# Substitutions in a nanobody against a SUMO-like protein

The target is small ubiquitin-related modifier 2-like, from Oleaceae.

Target sequence: MAVNSNGKRPLEMPIDHPKIKLCIKTQDGDEVYYRVRRDRKIHSLLMAYCKEKNFEYEVMRFVYDGRRLDVKKTPDEIGMEDEDSIDAFTHGSGGGYLTMTLG

Starting nanobody, numbered sequentially: QVQLQESGGGLVQAGGSLRLSCAASERLDSFRGMGWFRQGPGKEREFAAAIRLSDGKTYYADSVKGRFTISRDNDKNTVYLQMNSLKPDDTAVYYCAAIARNRDGRFRDAENYDYWGQGTQVTVSS

Backbone model:
Amino acid sequence: MAVNSNGKRPLEMPIDHPKIKLCIKTQDGDEVYYRVRRDRKIHSLLMAYCKEKNFEYEVMRFVYDGRRLDVKKTPDEIGMEDEDSIDAFTHGSGGGYLTMTLG
Amino acid sequence: QVQLQESGGGLVQAGGSLRLSCAASERLDSFRGMGWFRQGPGKEREFAAAIRLSDGKTYYADSVKGRFTISRDNDKNTVYLQMNSLKPDDTAVYYCAAIARNRDGRFRDAENYDYWGQGTQVTVSS
């Protein structure tokens, strides 16, 4: 019988960890942490964040290292590392109003 | 036109310390980041340390974490690598490198660095 990966065979021990921990910080100081694949577009994280916070994605602005995120890029393409932060706020209006954190 | 000049290499006994310097011909805030790569005898060049210049966040290879410290002096346009508890395996040519301000990519990947110094030899004897 061919062995499928149950996480206990040689393939379960990768040299390079595929996920990193990223923090999304709201303007009111709330922090939400996610573990994301380094090779997946950051857009999926941002959509998940907006859904969790009940924010309308289209009115949000996300900034990383002082630059607006290109959502079509992966963490690796952007150059994100483990424990990096993304700042989230409402585009043009100072986003992160109280409803973002008090739900 | 960007020039990076390393200094501070040399011969040191195992357990010793050295501080490398990398002087840039431009202000450090013209770069996204700066870092150090090294190439030991018969080995491929590998990442050692980097600093993100916007906020000073630092990144280290596992092989040097806890022993090496990268820092900067913005007034001197200089980045430093303090190397403590040196081992013979740390013997290498150490290269300073810098990433242009708007360049993406991981600090650990040499392909993302636009500017390179000529290298300085560090030799750690037993």

Every structure and effect on binding described here comes from computational prediction, not measurement.

## Mutant 1

Q: Is the K57R/D104R mutant predicted to be the better binder?

A: No, it is predicted to be far worse. In the parent sequence, K57 in CDR2 forms a salt bridge with target D84, while D104 in CDR3 pairs with target R67 and K73. The mutant cannot be placed reliably, perhaps because R104 would face two positive charges.

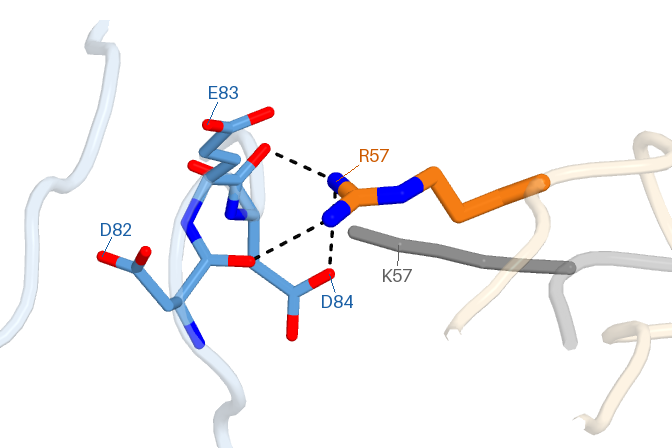
K57R near target D82, E83 and D84, with the old side chain gray, the new one orange and target residues blue. Throughout, dashed lines are the polar contacts of just the one model drawn; the text counts only contacts that most of the models share.

## Mutant 2

Q: Would L53G/R108Y outcompete the parent sequence for the target?

A: Yes, it is predicted to, and both substitutions are kept. The contacts do not explain why: binder position 53 has no stable partner before or after, and both R108 and Y108 only graze target E81.

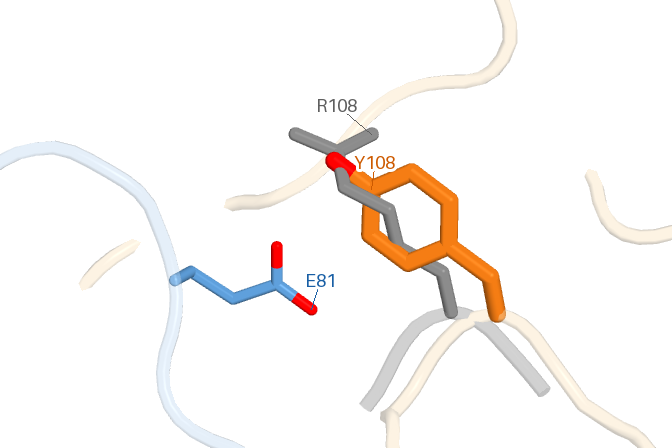
R108Y beside target E81.

## Mutant 3

Q: True or false: D104R/D109S strengthens predicted binding.

A: False; predicted binding gets far weaker. D104 loses its salt bridges to target R67 and K73 and its packing against target I78. Its replacement sits near target R67, making repulsion a likely cause. Binder position 109 makes no lasting contact either way.

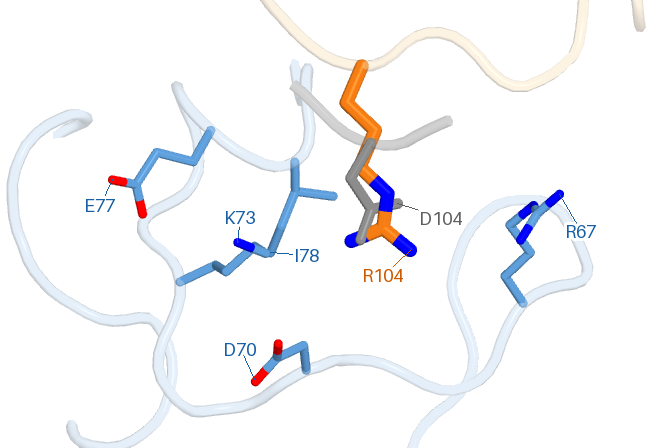
D104R with target R67, K73 and I78.

## Mutant 4

Q: Could you help me understand how R106E affects target recognition?

A: Predicted recognition suffers greatly. R106 in CDR3 lies near the like-charged target R38, but forms salt bridges with target D16 and E81 and rests against target D76. Those acidic residues probably repel glutamate, and no convincing complex emerges.

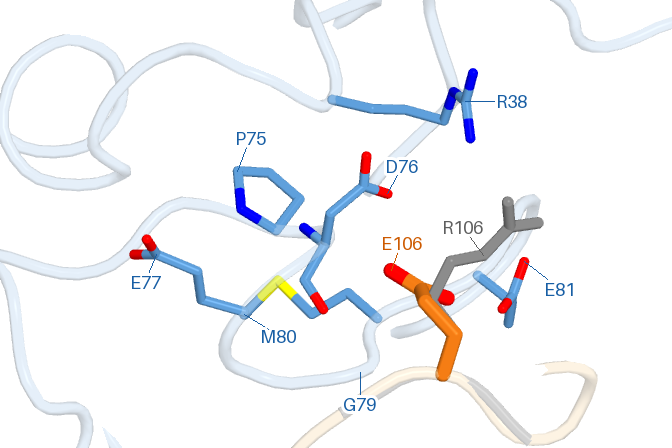
R106E overlaid on the parent's pose, with target R38, D76 and E81.

## Mutant 5

Q: Is S54N/G105K predicted to bind better?

A: No, it is predicted to bind worse. G105 makes backbone-to-backbone hydrogen bonds with target E77 and I78, whereas K105 only brushes target I78 and G79. The hydrogen bond from S54 to target D65 also disappears. New contacts elsewhere apparently do not compensate, and either substitution could be responsible.

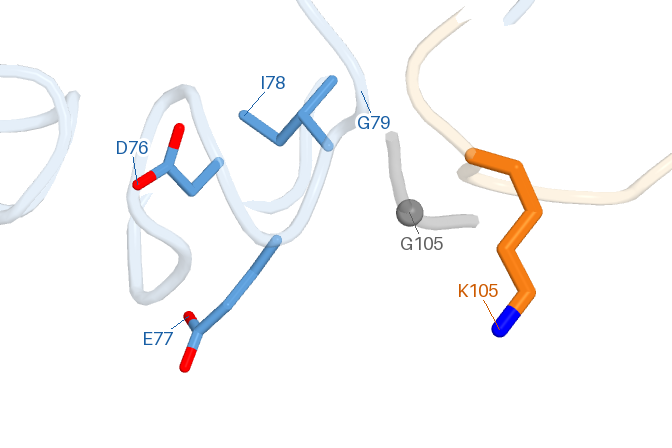
G105K with target E77, I78 and G79.

## Mutant 6

Q: Would S54N/D109N outcompete the parent sequence?

A: Yes, it is expected to, and it becomes the parent sequence. S54 in CDR2 hydrogen-bonds to target D65; N54 does too, while also bonding to that residue's backbone and packing against it. The longer amide plausibly explains the gain, although D109N may contribute without steady contact.

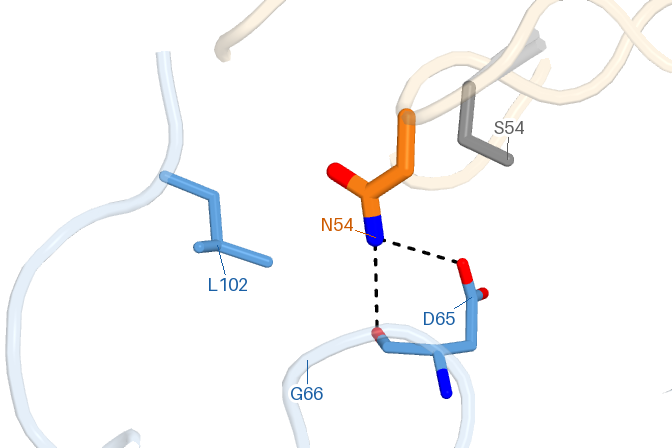
S54N beside target D65 and G66.

## Mutant 7

Q: True or false: G105K alone strengthens predicted binding.

A: False; modelled binding gets much weaker. The backbone bonds to target E77 and I78 vanish again, and binder R32, N54 and K57 lose their existing bonds to the target backbone. Lacking a side chain, glycine probably permits a close approach or loop shape that lysine cannot.

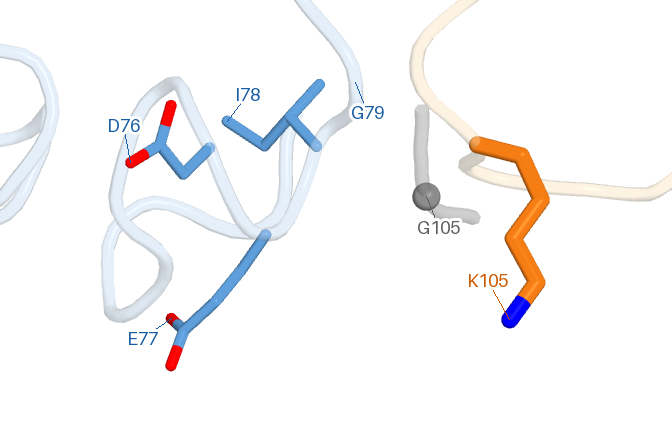
G105K alongside target D76 through G79.

## Mutant 8

Q: How does R32E/Y108M affect target recognition?

A: Predicted recognition suffers badly, with no dependable placement. In the parent sequence, R32 in CDR1 hydrogen-bonds to the backbone of target I78, and Y108 now lies against target E81. Glutamate cannot donate that bond and methionine lacks the ring, but their effects cannot be separated here.

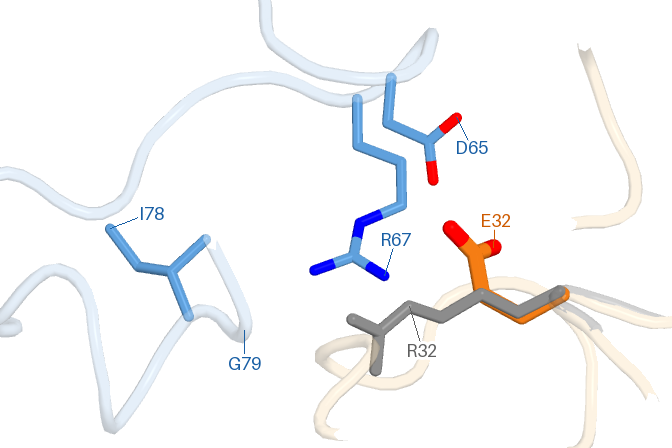
R32E overlaid on the parent's pose, with target D65, R67 and I78.

## Mutant 9

Q: Is the R32Y mutant predicted to be the better binder?

A: No, it is predicted to be far worse. Tyrosine removes a like charge near target R67, yet the binding arrangement becomes uncertain. Arginine's bond to the backbone of target I78 may be worth more than that repulsion costs.

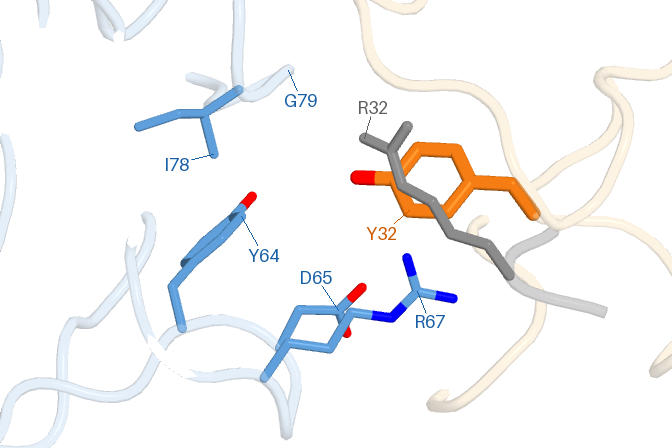
R32Y with target D65, R67 and I78.

## Mutant 10

Q: Would R32N outcompete the parent sequence?

A: No, it is expected to lose by a wide margin, and it docks unconvincingly. Asparagine can donate hydrogen bonds but may fall short of target I78. Together, the substitutions here suggest that arginine's reach and charge both matter.

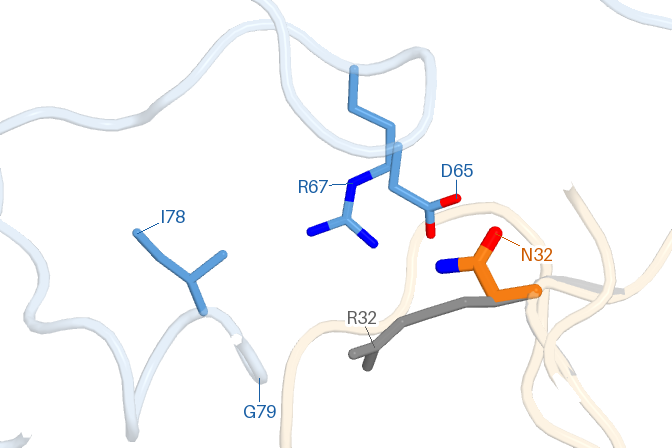
R32N overlaid on the parent's pose, with target D65, R67 and I78.

## Mutant 11

Q: True or false: K57S/R101N strengthens predicted binding.

A: False; computed binding gets far weaker. The short, neutral S57 loses both the salt bridge to target D84 and the hydrogen bond to the backbone of target D82. R101N gives up only a glancing contact with target R67, so K57S is the likelier cause.

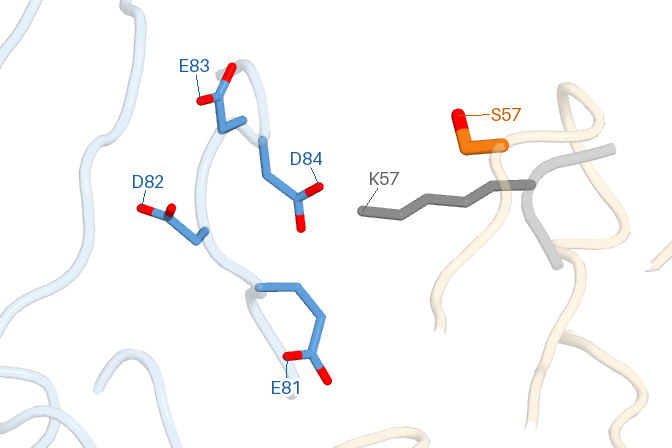
K57S near target D82 and D84.

## Mutant 12

Q: What does N54L/D104V do to target recognition?

A: Modelled recognition suffers greatly. L54 still rests against target D65, but without hydrogen bonds. V104 cannot form the salt bridges to target R67 and K73, and the nanobody shifts. Hydrophobic contact seems a poor replacement for polar pairing, though neither substitution is tested alone.

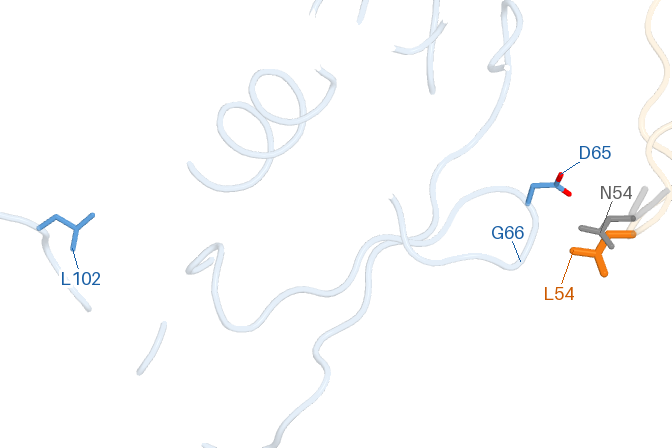
N54L beside target D65 and G66.

## Mutant 13

Q: Is R103Y/D104I predicted to bind better?

A: No, it is predicted to bind far worse, and no reliable complex forms. R103 only skims target R67 in the parent sequence, so losing the charge of D104 is the more probable explanation.

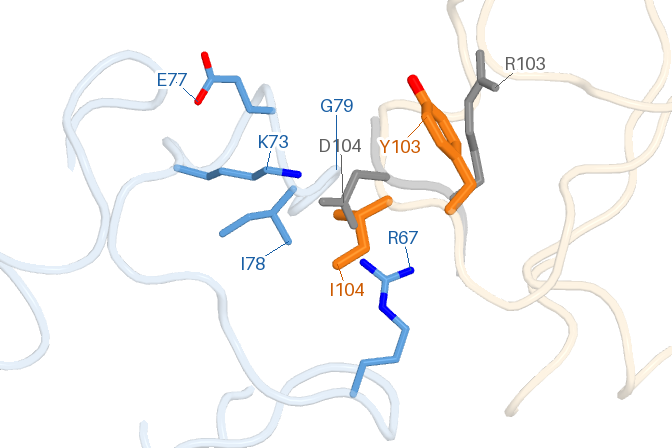
R103Y and D104I overlaid on the parent's pose, with target R67, K73 and I78.

## Mutant 14

Q: Would D104N/R106W outcompete the parent sequence?

A: No, it is predicted to lose heavily, and its placement is uncertain. Asparagine keeps aspartate's size but lacks the charge for target R67 and K73, while tryptophan cannot replace the salt bridges to target D16 and E81. Either loss might suffice.

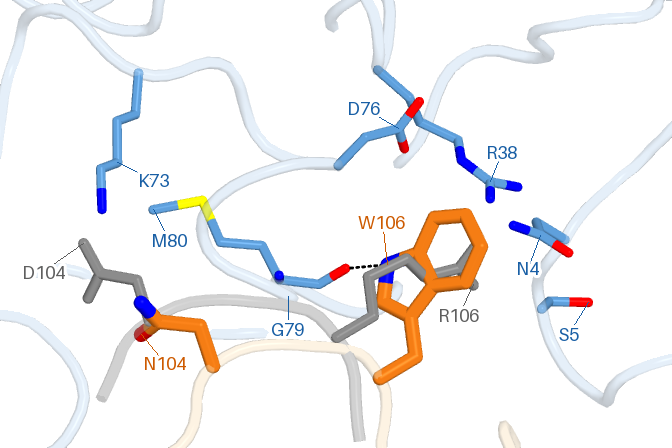
D104N and R106W with target R38, K73 and D76.

## Mutant 15

Q: True or false: K57R alone strengthens predicted binding.

A: True, predicted binding improves, and K57R joins the parent sequence. The nanobody shifts, while R57 keeps the salt bridge to target D84 and the bond to the backbone of target D82. The partners are unchanged, so any reason is tentative, but arginine's broader charged group may fit them better. This also points to D104R as the problem in mutant 1.

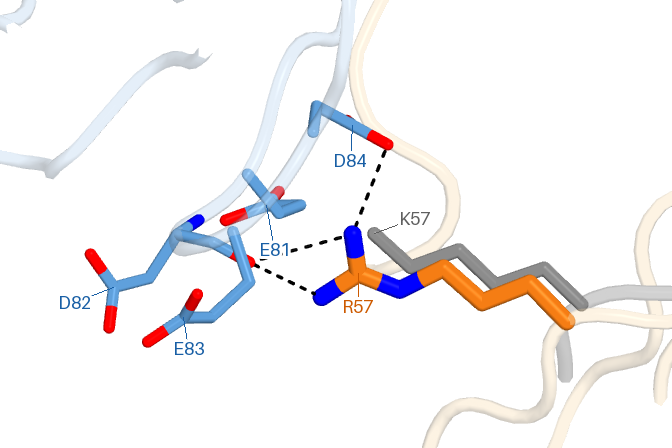
K57R near target D82, E83 and D84.

## Mutant 16

Q: Could you explain how G105R affects target recognition?

A: Predicted recognition suffers severely. Like lysine, arginine trades the backbone bonds to target E77 and I78 for marginal contact with target I78 and G79. The nanobody moves, and new hydrogen bonds elsewhere apparently cannot cover the loss.

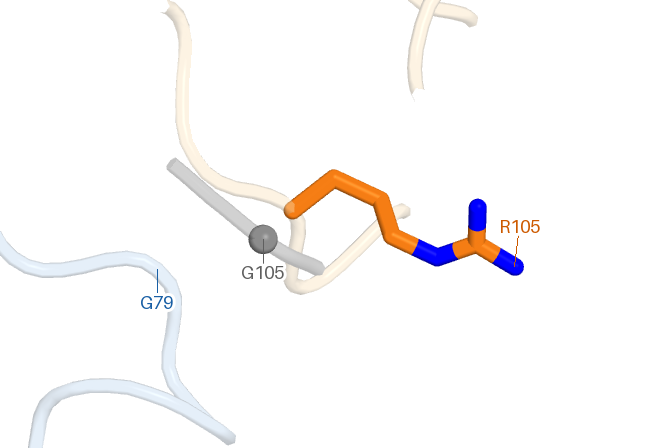
G105R near target G79, with the parent overlaid on the mutant's pose.

## Mutant 17

Q: Is the G105S mutant predicted to be the better binder?

A: No, it is predicted to be far worse, with no trustworthy binding geometry. Even a small side chain seems incompatible with the backbone pairing to target E77 and I78.

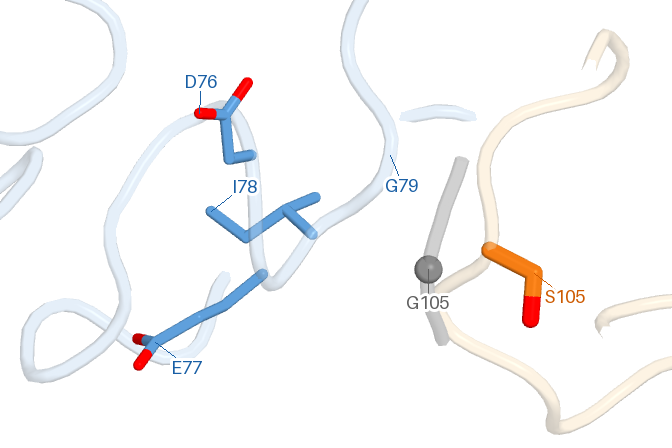
G105S alongside target D76 through G79.

## What the predictions favor

The best design is mutant 15, carrying L53G, S54N, K57R, R108Y and D109N. It is predicted to bind far better than the starting nanobody, with a confidently modelled interface.

Final sequence: QVQLQESGGGLVQAGGSLRLSCAASERLDSFRGMGWFRQGPGKEREFAAAIRGNDGRTYYADSVKGRFTISRDNDKNTVYLQMNSLKPDDTAVYYCAAIARNRDGRFYNAENYDYWGQGTQVTVSS

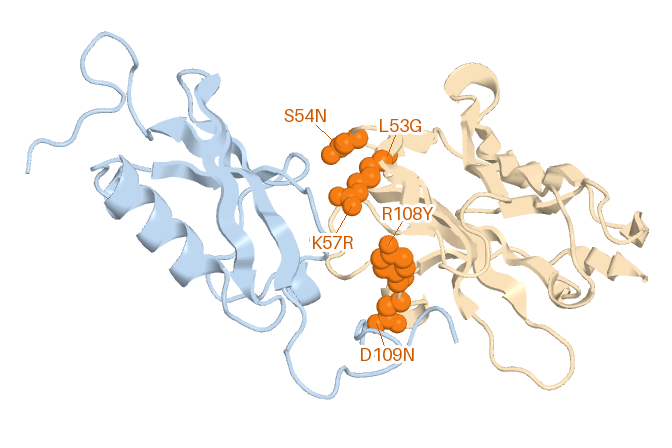
The final complex, with the target pale blue, the binder pale orange and substituted side chains as orange spheres.

The predictions favor positive charges and hydrogen-bond donors facing the target's acidic loops. In CDR2, R52 pairs with target D65 and D84, N54 bonds to target D65, and arginine suits position 57 better than lysine. In CDR1, R32 reaches target D65 and the backbone of target I78.

In CDR3, they favor D104 opposite target R67 and K73, glycine at 105 for backbone pairing, and R106 for its salt bridge to target E81. Binder Y59 and Y108 pack against that same glutamate, although the separate benefits of Y108 and N54 remain untested.

They disfavor replacing R32, adding a side chain at 105 or reversing the charge at 106. Judging from double mutants, removing the charge at 57 or 104 is also best avoided.